The target is a GIY-YIG domain-containing protein.

Target sequence: MPINKQSLKQDGFTGFRPIAELEINRIPQKPGIFAVLRPEGGPQGGEQGGGHGAAPRSAKPQFLAKSTAGIFKKKDPTLKPDALGTEWVDGADVLYVGKAGPGSKGNRGLRRQIQEFVDFGRGKPPGHWDGRLIWQLADARTLNIAWKELPVEQLAPAEAGYHAAFAEEYGRLPFANLVQARVKGS

Starting minibinder sequence: MTRDDRIVDRLIDRLARFVRRIGFSFNVRIVRLFAGLFDTLEDRVAFLMSFFLTSIDFTPDELEQLKEIFLDEAEKAGSEKIRKDVEETFASL

Backbone model:
């Protein structure tokens, strides 16, 4: 099963908002799955207007020399662009799929998880290490976030399922997914 | 390859085996690259603790097992600084 904007919409994901325009208060305070995607027909490498017709959705992005993510343990988490280039997944619009649990007091969910993810990319605490490669993309703020509410017991199987489907199509995890969950008994 | 590099590599391999047993895996190559961004063994261990604690929702029993892996490697390295950092990190959870 392909993993892209259309299939995620069919699978119940909503939002698809640019990170730069994200309205946190519209995101549910419920457990769920969220994804980071390249926009369809978005800007080509900093050029405006899309004058060539075909969007360069498969075009490799520009990697920043320094991550915009916050300092972690007083160190800059920046990787060399060549290292990031080897992790890039050609042809994939989905760059990250993660889950948002309720937290120990039931007060986290999608809103708080996505807030921490975006704040980390702005250099703010407390940090969101998973998905951090996003913040070394020059066009990170134009990327879309989409989400789907799920019951807490479905989070791990759903995350593993999306990772597995992506790996079936592309032979590896999404660009910014450094951890792969496996479903027991499969 | 330095002594510190060998300690970090061994720790990463142990962590990979542990998280696989509980149903996860991670990109060893990229995690090793991130650990290599730090100058000291202490900072590399602190990075690894933070990476796993923010990436995986461990059960209490799994957290105890994770802590013991870090404590074992701190003892093998002869590092009181790392031992204290491990204790403080897990106490703050």
């Amino acid at each position: 099963m392909p993993i892209n904007k259309q299939s995620l919409k069919q699978d119940g994901f909503t939002g698809f908002r640019p990170i730069a325009e994200l309205e946190i208060n519209r995101i549910p305070q419920k457990p769920g799955i969220f994804a980071v995607l390249r926009p369809e027909g978005g800007p080509q490498g900093g050029e405006q207007g899309g004058g060539h017709g075909a969007a360069p959705r498969s075009a490799k992005p520009q990697f920043l020399a320094k991550s915009t993510a916050g300092i972690f343990k007083k160190k800059d988490p920046t990787l060399k662009p060549d290292a990031l280039g080897t992790e890039w997944v050609d042809g994939a619009d989905v760059l990250y799929v993660g889950k948002a649990g309720p937290g120990s007091k039931g007060n986290r969910g999608l809103r708080r998880q996505i807030q921490e993810f975006v704040d980390f990319g702005r250099g703010k605490p407390p940090g969101h290490w998973d998905g951090r490669l996003i913040w070394q993309l020059a066009d990170a703020r134009t990327l879309n976030i989409a989400w789907k509410e799920l019951p807490v017991e479905q989070l791990a199987p759903a995350e593993a399922g999306y990772h597995a489907a992506f790996a079936e199509e592309y032979g590896r995890l999404p660009f910014a997914n450094l951890v792969q969950a496996r479903v027991k008994g499969s | 390859m330095t002594r510190d590099d060998r300690i970090v590599d061994r720790l990463i391999d142990r962590l990979a085996r542990f998280v696989r047993r509980i149903g996860f895996s991670f990109n060893v190559r990229i995690v090793r690259l991130f650990a290599g961004l730090f100058d000291t063994l202490e900072d590399r261990v602190a990075f690894l603790m933070s990476f796993f604690l923010t990436s995986i929702d461990f059960t209490p029993d799994e957290l105890e097992q994770l802590k013991e892996i870090f404590l074992d490697e701190a003892e093998k390295a002869g590092s009181e600084k790392i031992r204290k950092d491990v204790e403080e990190t897990f106490a703050s959870l």

All structures and binding effects described here come from computation, not measurement.

The first variant changes the binder's Phe24 to Trp, Phe34 to Met, Asp39 to Gly and Ser55 to Arg. Phe24 rests on the target's Val179 and Ala181, Phe34 lies among its Leu79, Trp129, Arg132, Leu133 and Leu178, Asp39 pairs with its Lys75, and Ser55 hardly reaches it. The combination is predicted to impair binding severely, and no reliable complex emerges. Losing an aromatic ring and a salt bridge together may be too much.

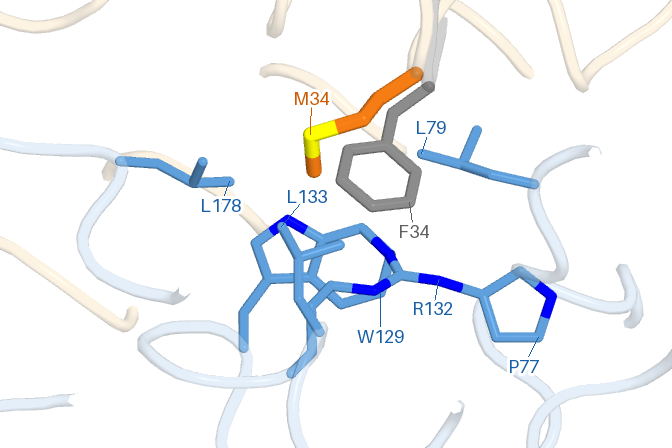
Phe34 to Met on the earlier pose, near target Leu79, Trp129 and Leu133, with the old side chain gray, the new one orange and target residues blue. Throughout, dashed lines are the polar contacts of just the one model drawn; the text counts only contacts that most of the models share.

Back on the starting design, the next mutations are Asn27 to Leu and Ile30 to Val. Asn27, in a loop, hydrogen-bonds to target Glu87 and to the backbone of Leu178, and Ile30 leans on both. This pair is predicted to impair binding sharply, leaving the pose uncertain. Leucine's side chain cannot hydrogen-bond and valine is shorter, so both could loosen this patch.

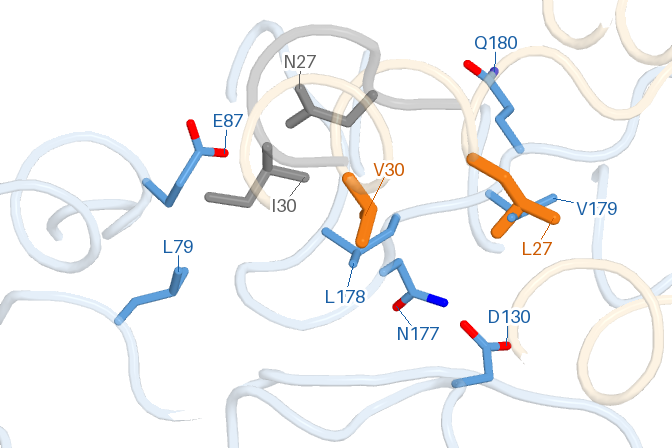
Asn27 to Leu and Ile30 to Val on the earlier pose, beside target Glu87 and Leu178.

Asn27 to Trp comes with Asp39 to Glu, altering the partners of target Glu87 and Lys75. The variant is predicted to impair binding greatly and has no dependable pose. Glutamate keeps the negative charge, so the bulky tryptophan is the likelier culprit.

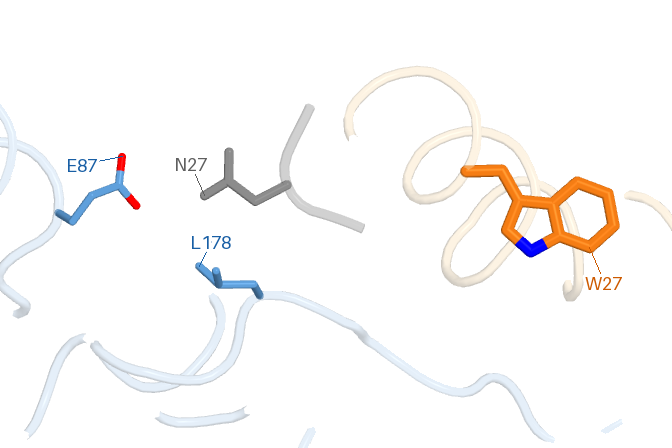
Asn27 to Trp on the earlier pose, with target Glu87 and Leu178.

Asn27 to Tyr is paired with Leu37 to Tyr, where the helical leucine lies against target Pro77, Thr78 and Leu79. These mutations are predicted to impair binding heavily, with no settled complex. Every replacement of Asn27 so far has fared this way, suggesting that its compact amide matters, though it never changes alone.

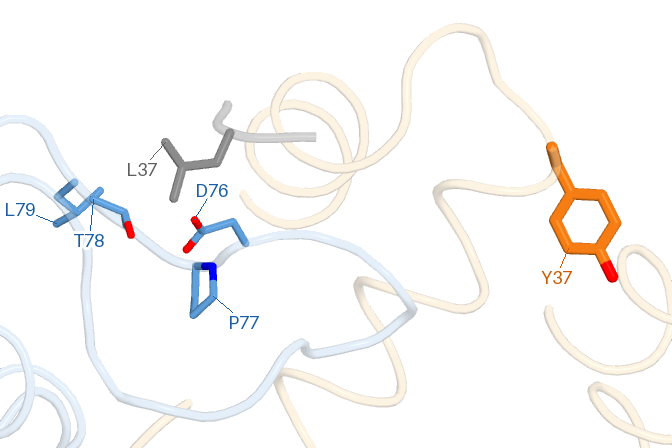
Leu37 to Tyr on the earlier pose, facing target Pro77, Thr78 and Leu79.

Next come Phe47 to Leu and Phe51 to Met. Both rings extend from the third helix onto target Trp129, and Phe51 also reaches Leu178 and Val179. Removing them is predicted to impair binding severely, and the docking becomes unreliable. The tryptophan may need at least one aromatic partner here.

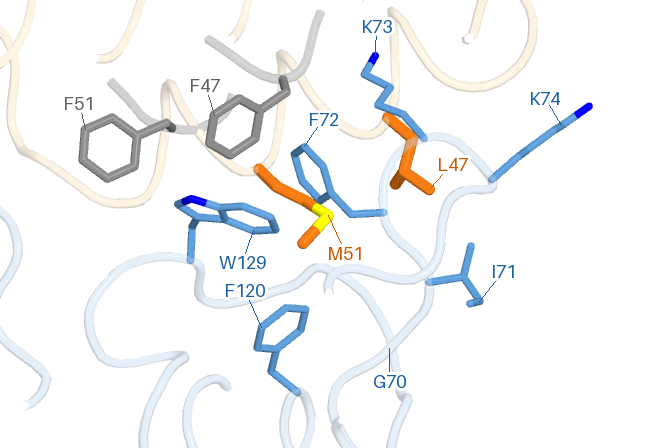
Phe47 to Leu and Phe51 to Met on the earlier pose, near target Phe72 and Trp129.

Leu33 to Met and Asp57 to Leu affect the rim, where Leu33 grazes target Leu79 and Ala83, and Asp57 grazes Lys99. Together they are predicted to impair binding greatly, yielding no trustworthy pose. Such faint contacts do not explain an effect this large.

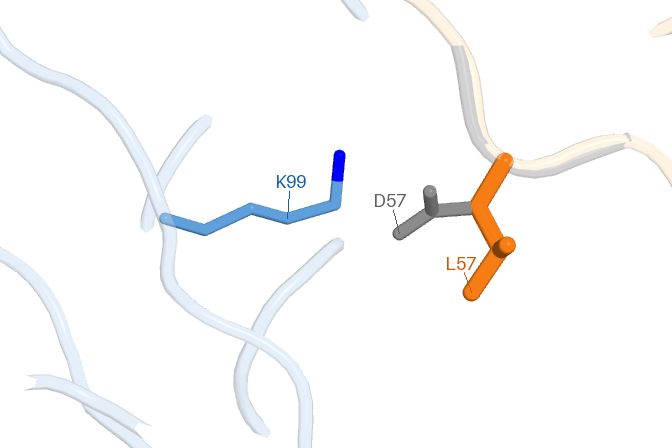
Asp57 to Leu on the earlier pose, near target Lys99.

Another variant combines Leu37 to Phe, against the target's Pro77 to Leu79 loop, with Asp43 to Asn, which only brushes target Lys75. It is predicted to impair binding sharply, and its placement is uncertain. As with tyrosine, a ring at 37 may fit poorly, although the lost charge could also contribute.

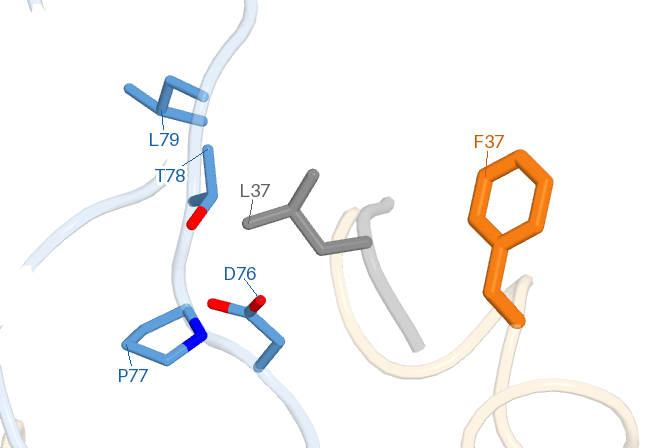
Leu37 to Phe on the earlier pose, alongside target Pro77, Thr78 and Leu79.

Phe38 to Trp and Ser50 to Trp enlarge residues that touch target Lys75 and Phe72, respectively. The added bulk is predicted to impair binding severely, with no credible complex. Crowding against the target's loop is a plausible cause.

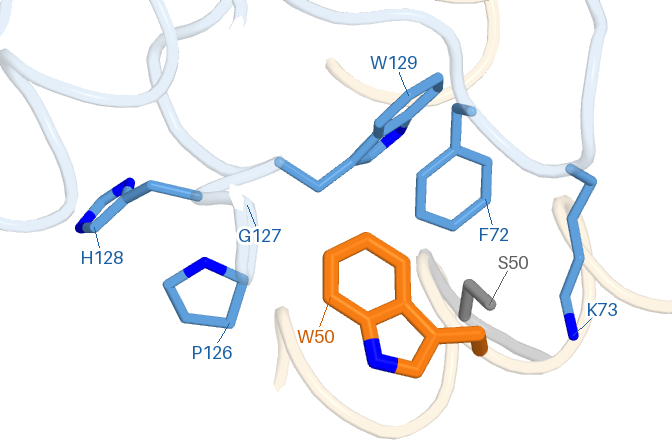
Ser50 to Trp on the earlier pose, near target Phe72 and Trp129.

Still on the starting design, Ser25 to Val, Ile30 to Arg, Leu33 to Ile and Ala46 to Tyr arrive together. Ser25 shares a backbone hydrogen bond with target Gln180, Ile30 contacts Glu87 and Leu178, and Leu33 and Ala46 skim Leu79 and Lys73, respectively. Binding is predicted to stay about the same, so none is kept.

Val25 retains the backbone bond and meets target Arg182, while Tyr46 settles on Phe72 and Lys73. Arg30 forms a salt bridge with target Glu87 but approaches the like charge of Arg172, so gains and costs may cancel.

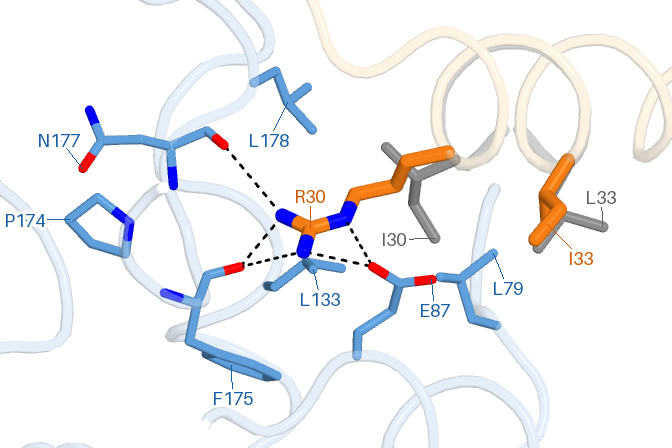
Ile30 to Arg and Leu33 to Ile, with target Leu79, Glu87, Phe175 and Leu178.

Phe34 to Ile and Phe51 to Leu replace two rings that both touch target Trp129 and Leu178. This pair is predicted to improve binding greatly and becomes the best design so far.

Ile34 now contacts only target Leu79, and Leu51 only Trp129. Elsewhere, the binder's Phe38 and Ala46 meet target Phe72, and its Asp43 meets Lys73. Smaller side chains may let the binder settle toward that loop, though neither mutation can be credited separately.

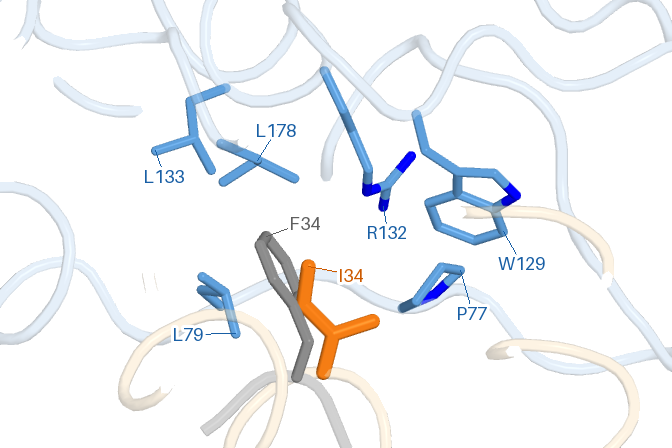
Phe34 to Ile, among target Leu79, Trp129, Arg132, Leu133 and Leu178.

With Ile34 and Leu51 carried forward, the next variant makes Ile34 to Leu and Ser50 to Tyr. Ile34 touches target Leu79, while Ser50 sits against Phe72 and hydrogen-bonds to Trp129. The change is predicted to impair binding and is dropped. Leu34 adds target Pro77, and Tyr50 lies on Phe72 and Trp129 while bonding to the Pro126 backbone. The serine's lost hydrogen bond may be worth more than this extra packing.

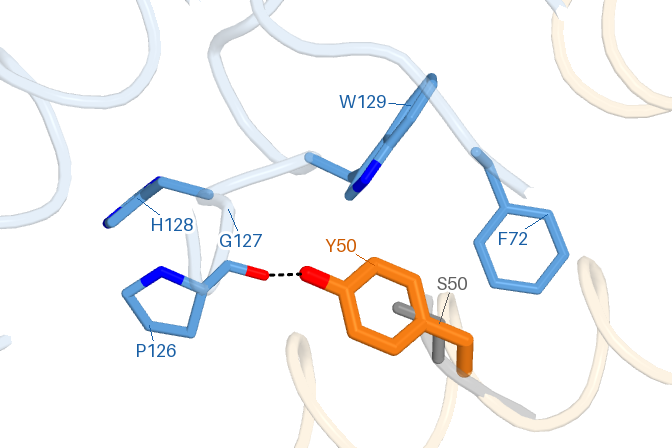
Ser50 to Tyr, with target Phe72, Pro126 and Trp129.

Phe38 to Leu is tried with Asp57 to Lys. Phe38 now spans target Phe72, Lys75 and Pro77, while Asp57 lies at the fringe by Lys99 and Gly101. These mutations are predicted to impair binding heavily, leaving no reliable pose. Leucine covers less surface, and the new lysine could repel target Lys99.

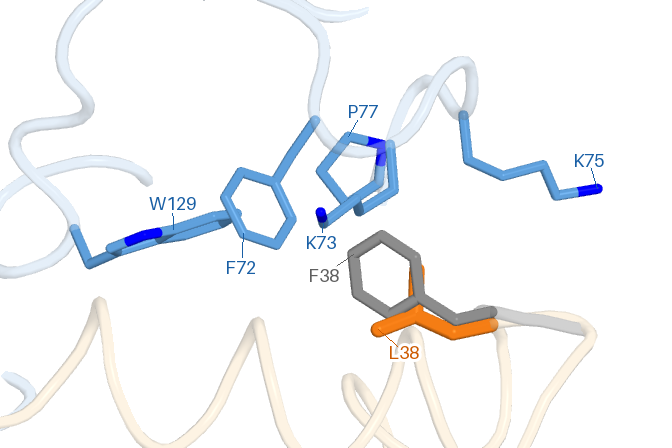
Phe38 to Leu on the earlier pose, near target Phe72, Lys75 and Pro77.

Ala46 to Trp and Phe47 to Tyr alter neighbors that both touch target Phe72, with Phe47 also on Trp129. The result is predicted to impair binding severely, without a convincing complex. Tyrosine was accommodated at 46 earlier, so the trouble may be tryptophan's greater width or a poorly placed hydroxyl at 47.

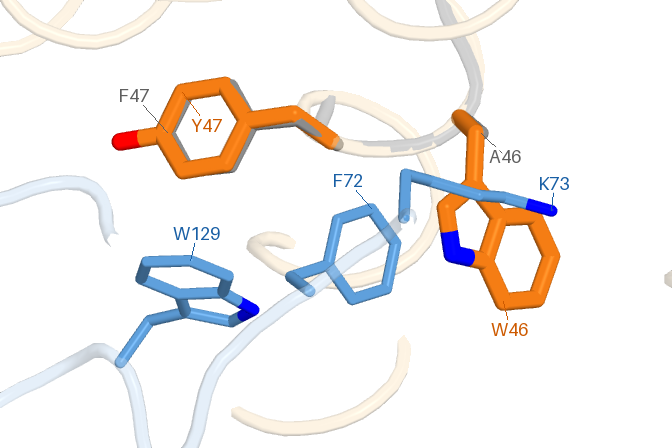
Ala46 to Trp and Phe47 to Tyr on the earlier pose, beside target Phe72, Lys73 and Trp129.

Gly23 to Trp, Ser25 to Arg, Phe26 to Asp and Leu37 to Ser follow. Gly23 and Ser25 make backbone hydrogen bonds with target Arg182 and Gln180, Phe26 covers Val179, and Leu37 touches Pro77 and Thr78. This set is predicted to impair binding greatly.

The binder shifts, and positions 23, 25 and 26 lose steady contact. Ser37 still touches target Pro77 and gains a backbone bond to Lys75, but the binder's Asn27 lets go of Glu87. Disrupted pairing between the binder and target strands is the likely cause.

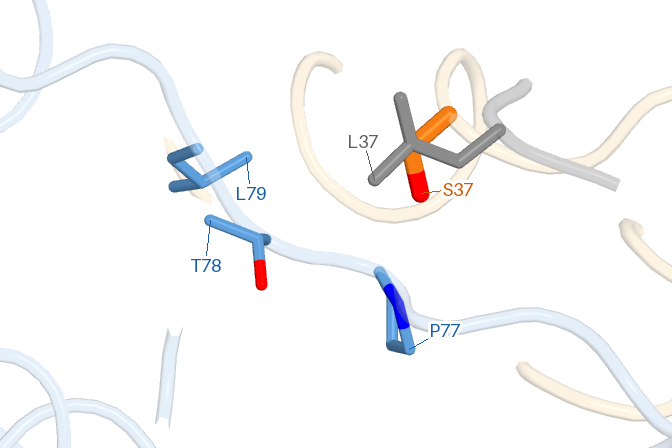
Leu37 to Ser, next to target Pro77, Thr78 and Leu79.

Gly23 to Trp returns with Asp43 to Tyr, Phe47 to Trp and Ser50 to Val. The original residues contact target Arg182, Lys73, and the Phe72 and Trp129 rings. The variant is predicted to impair binding sharply, and no firm pose remains. Glycine may permit a backbone turn that tryptophan resists, and valine lacks serine's hydroxyl, but the effects cannot be separated.

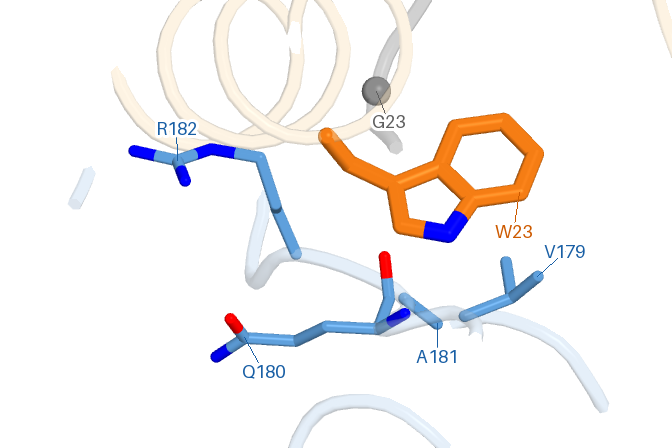
Gly23 to Trp on the earlier pose, by the target's Val179 to Arg182 stretch.

Next are Ile34 to Phe, Gly36 to Ala, Arg44 to Gln and Leu51 to Phe. Ile34 touches target Leu79 and Leu51 touches Trp129, while Gly36 and Arg44 make no lasting target contact. The combination is predicted to improve binding greatly, making it the best design so far.

Phe34 now lies among target Pro77, Leu79, Trp129, Arg132 and Leu133, and Phe51 again spans Trp129, Leu178 and Val179. Since both rings were there originally, the gain over the start belongs to Ala36 and Gln44, jointly or singly. Neither steadily touches the target, so the benefit is probably indirect. Alanine, for instance, favors a helix more than glycine does and may steady the one carrying Phe34.

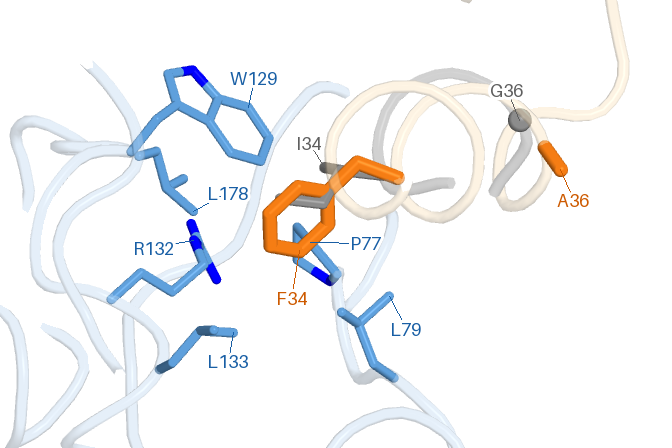
Ile34 to Phe and Gly36 to Ala, with target Pro77, Leu79, Trp129 and Leu133.

From this new design, Arg21 to Ala changes a residue with no steady target contact, and Phe51 to Met replaces the ring spanning target Trp129, Leu178 and Val179. The pair is predicted to impair binding and is discarded. Met51 reaches only Trp129. That may be the cost, but leucine had the same short reach in an improved variant, so contacts are not the whole explanation.

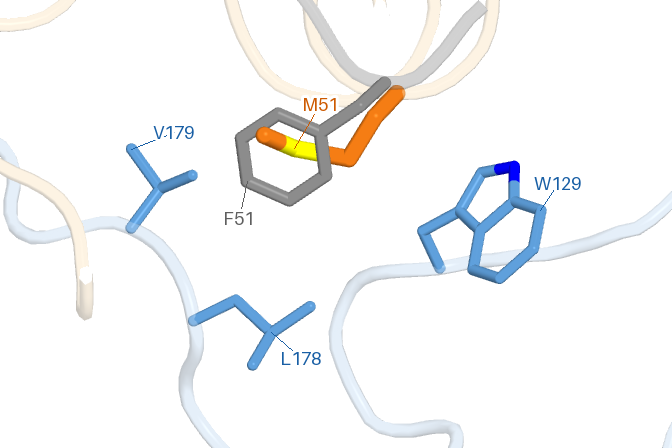
Phe51 to Met, facing target Trp129, Leu178 and Val179.

Phe24 to Trp is combined with Ala46 to Ser, Asp61 to Glu and Lys76 to Glu. Phe24 rests on target Ala181, Ala46 skims Phe72 and Lys73, and the other two have no lasting contact. Binding is predicted to remain essentially unchanged, and the mutations are not kept. Trp24 spreads over target Val179, Gln180 and Ala181, and Ser46 hydrogen-bonds to Lys73, but the binder's Arg20 loses its backbone bond to Arg182. These edge positions appear tolerant.

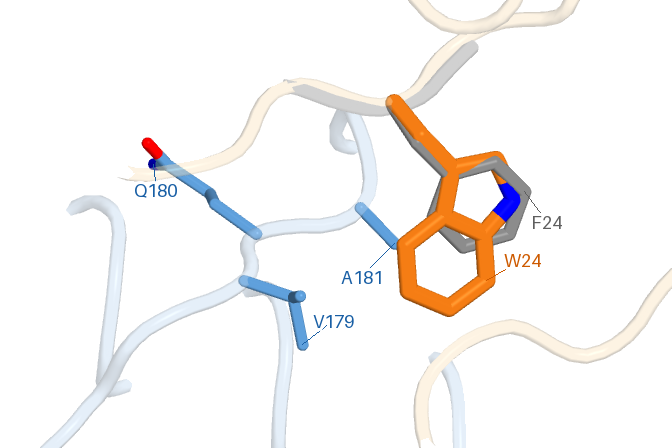
Phe24 to Trp, over target Val179, Gln180 and Ala181.

The best design overall is the start with just Gly36 to Ala and Arg44 to Gln. It is predicted to bind far better than the original, with a confidently modelled interface.

Final sequence: MTRDDRIVDRLIDRLARFVRRIGFSFNVRIVRLFAALFDTLEDQVAFLMSFFLTSIDFTPDELEQLKEIFLDEAEKAGSEKIRKDVEETFASL

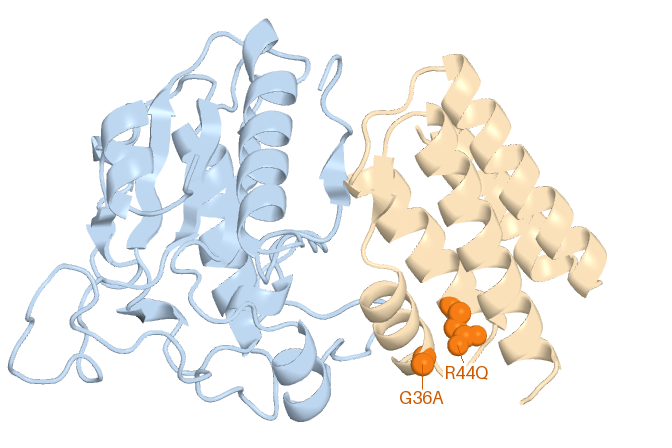
The final complex, with the target pale blue, the binder pale orange and side chains that differ from the start as orange spheres.

The predictions favor a binder whose residues 23 to 27 pair backbone to backbone with the target's Leu178 to Arg182 stretch. That means keeping glycine at 23, an aromatic at 24, phenylalanine at 26 and asparagine at 27, which joins binder Arg29 in engaging target Glu87.

Around target Leu79, Trp129 and Leu178, they favor hydrophobic side chains: isoleucine at 30 and phenylalanine at 34, 47 and 51, although Ile34 with Leu51 also does well. Toward target Phe72, Lys75 and Pro77, the preferred set is Leu37, Phe38, an acidic residue at 39 and a small, hydrogen-bonding serine at 50. Ala36 and Gln44 seem to help from outside the interface.

They disfavor rings at 27, 37 and 50, tryptophan at 23, and replacing Phe38, Phe47 or Asp57. Because those mutations always came with others, each warning is tentative.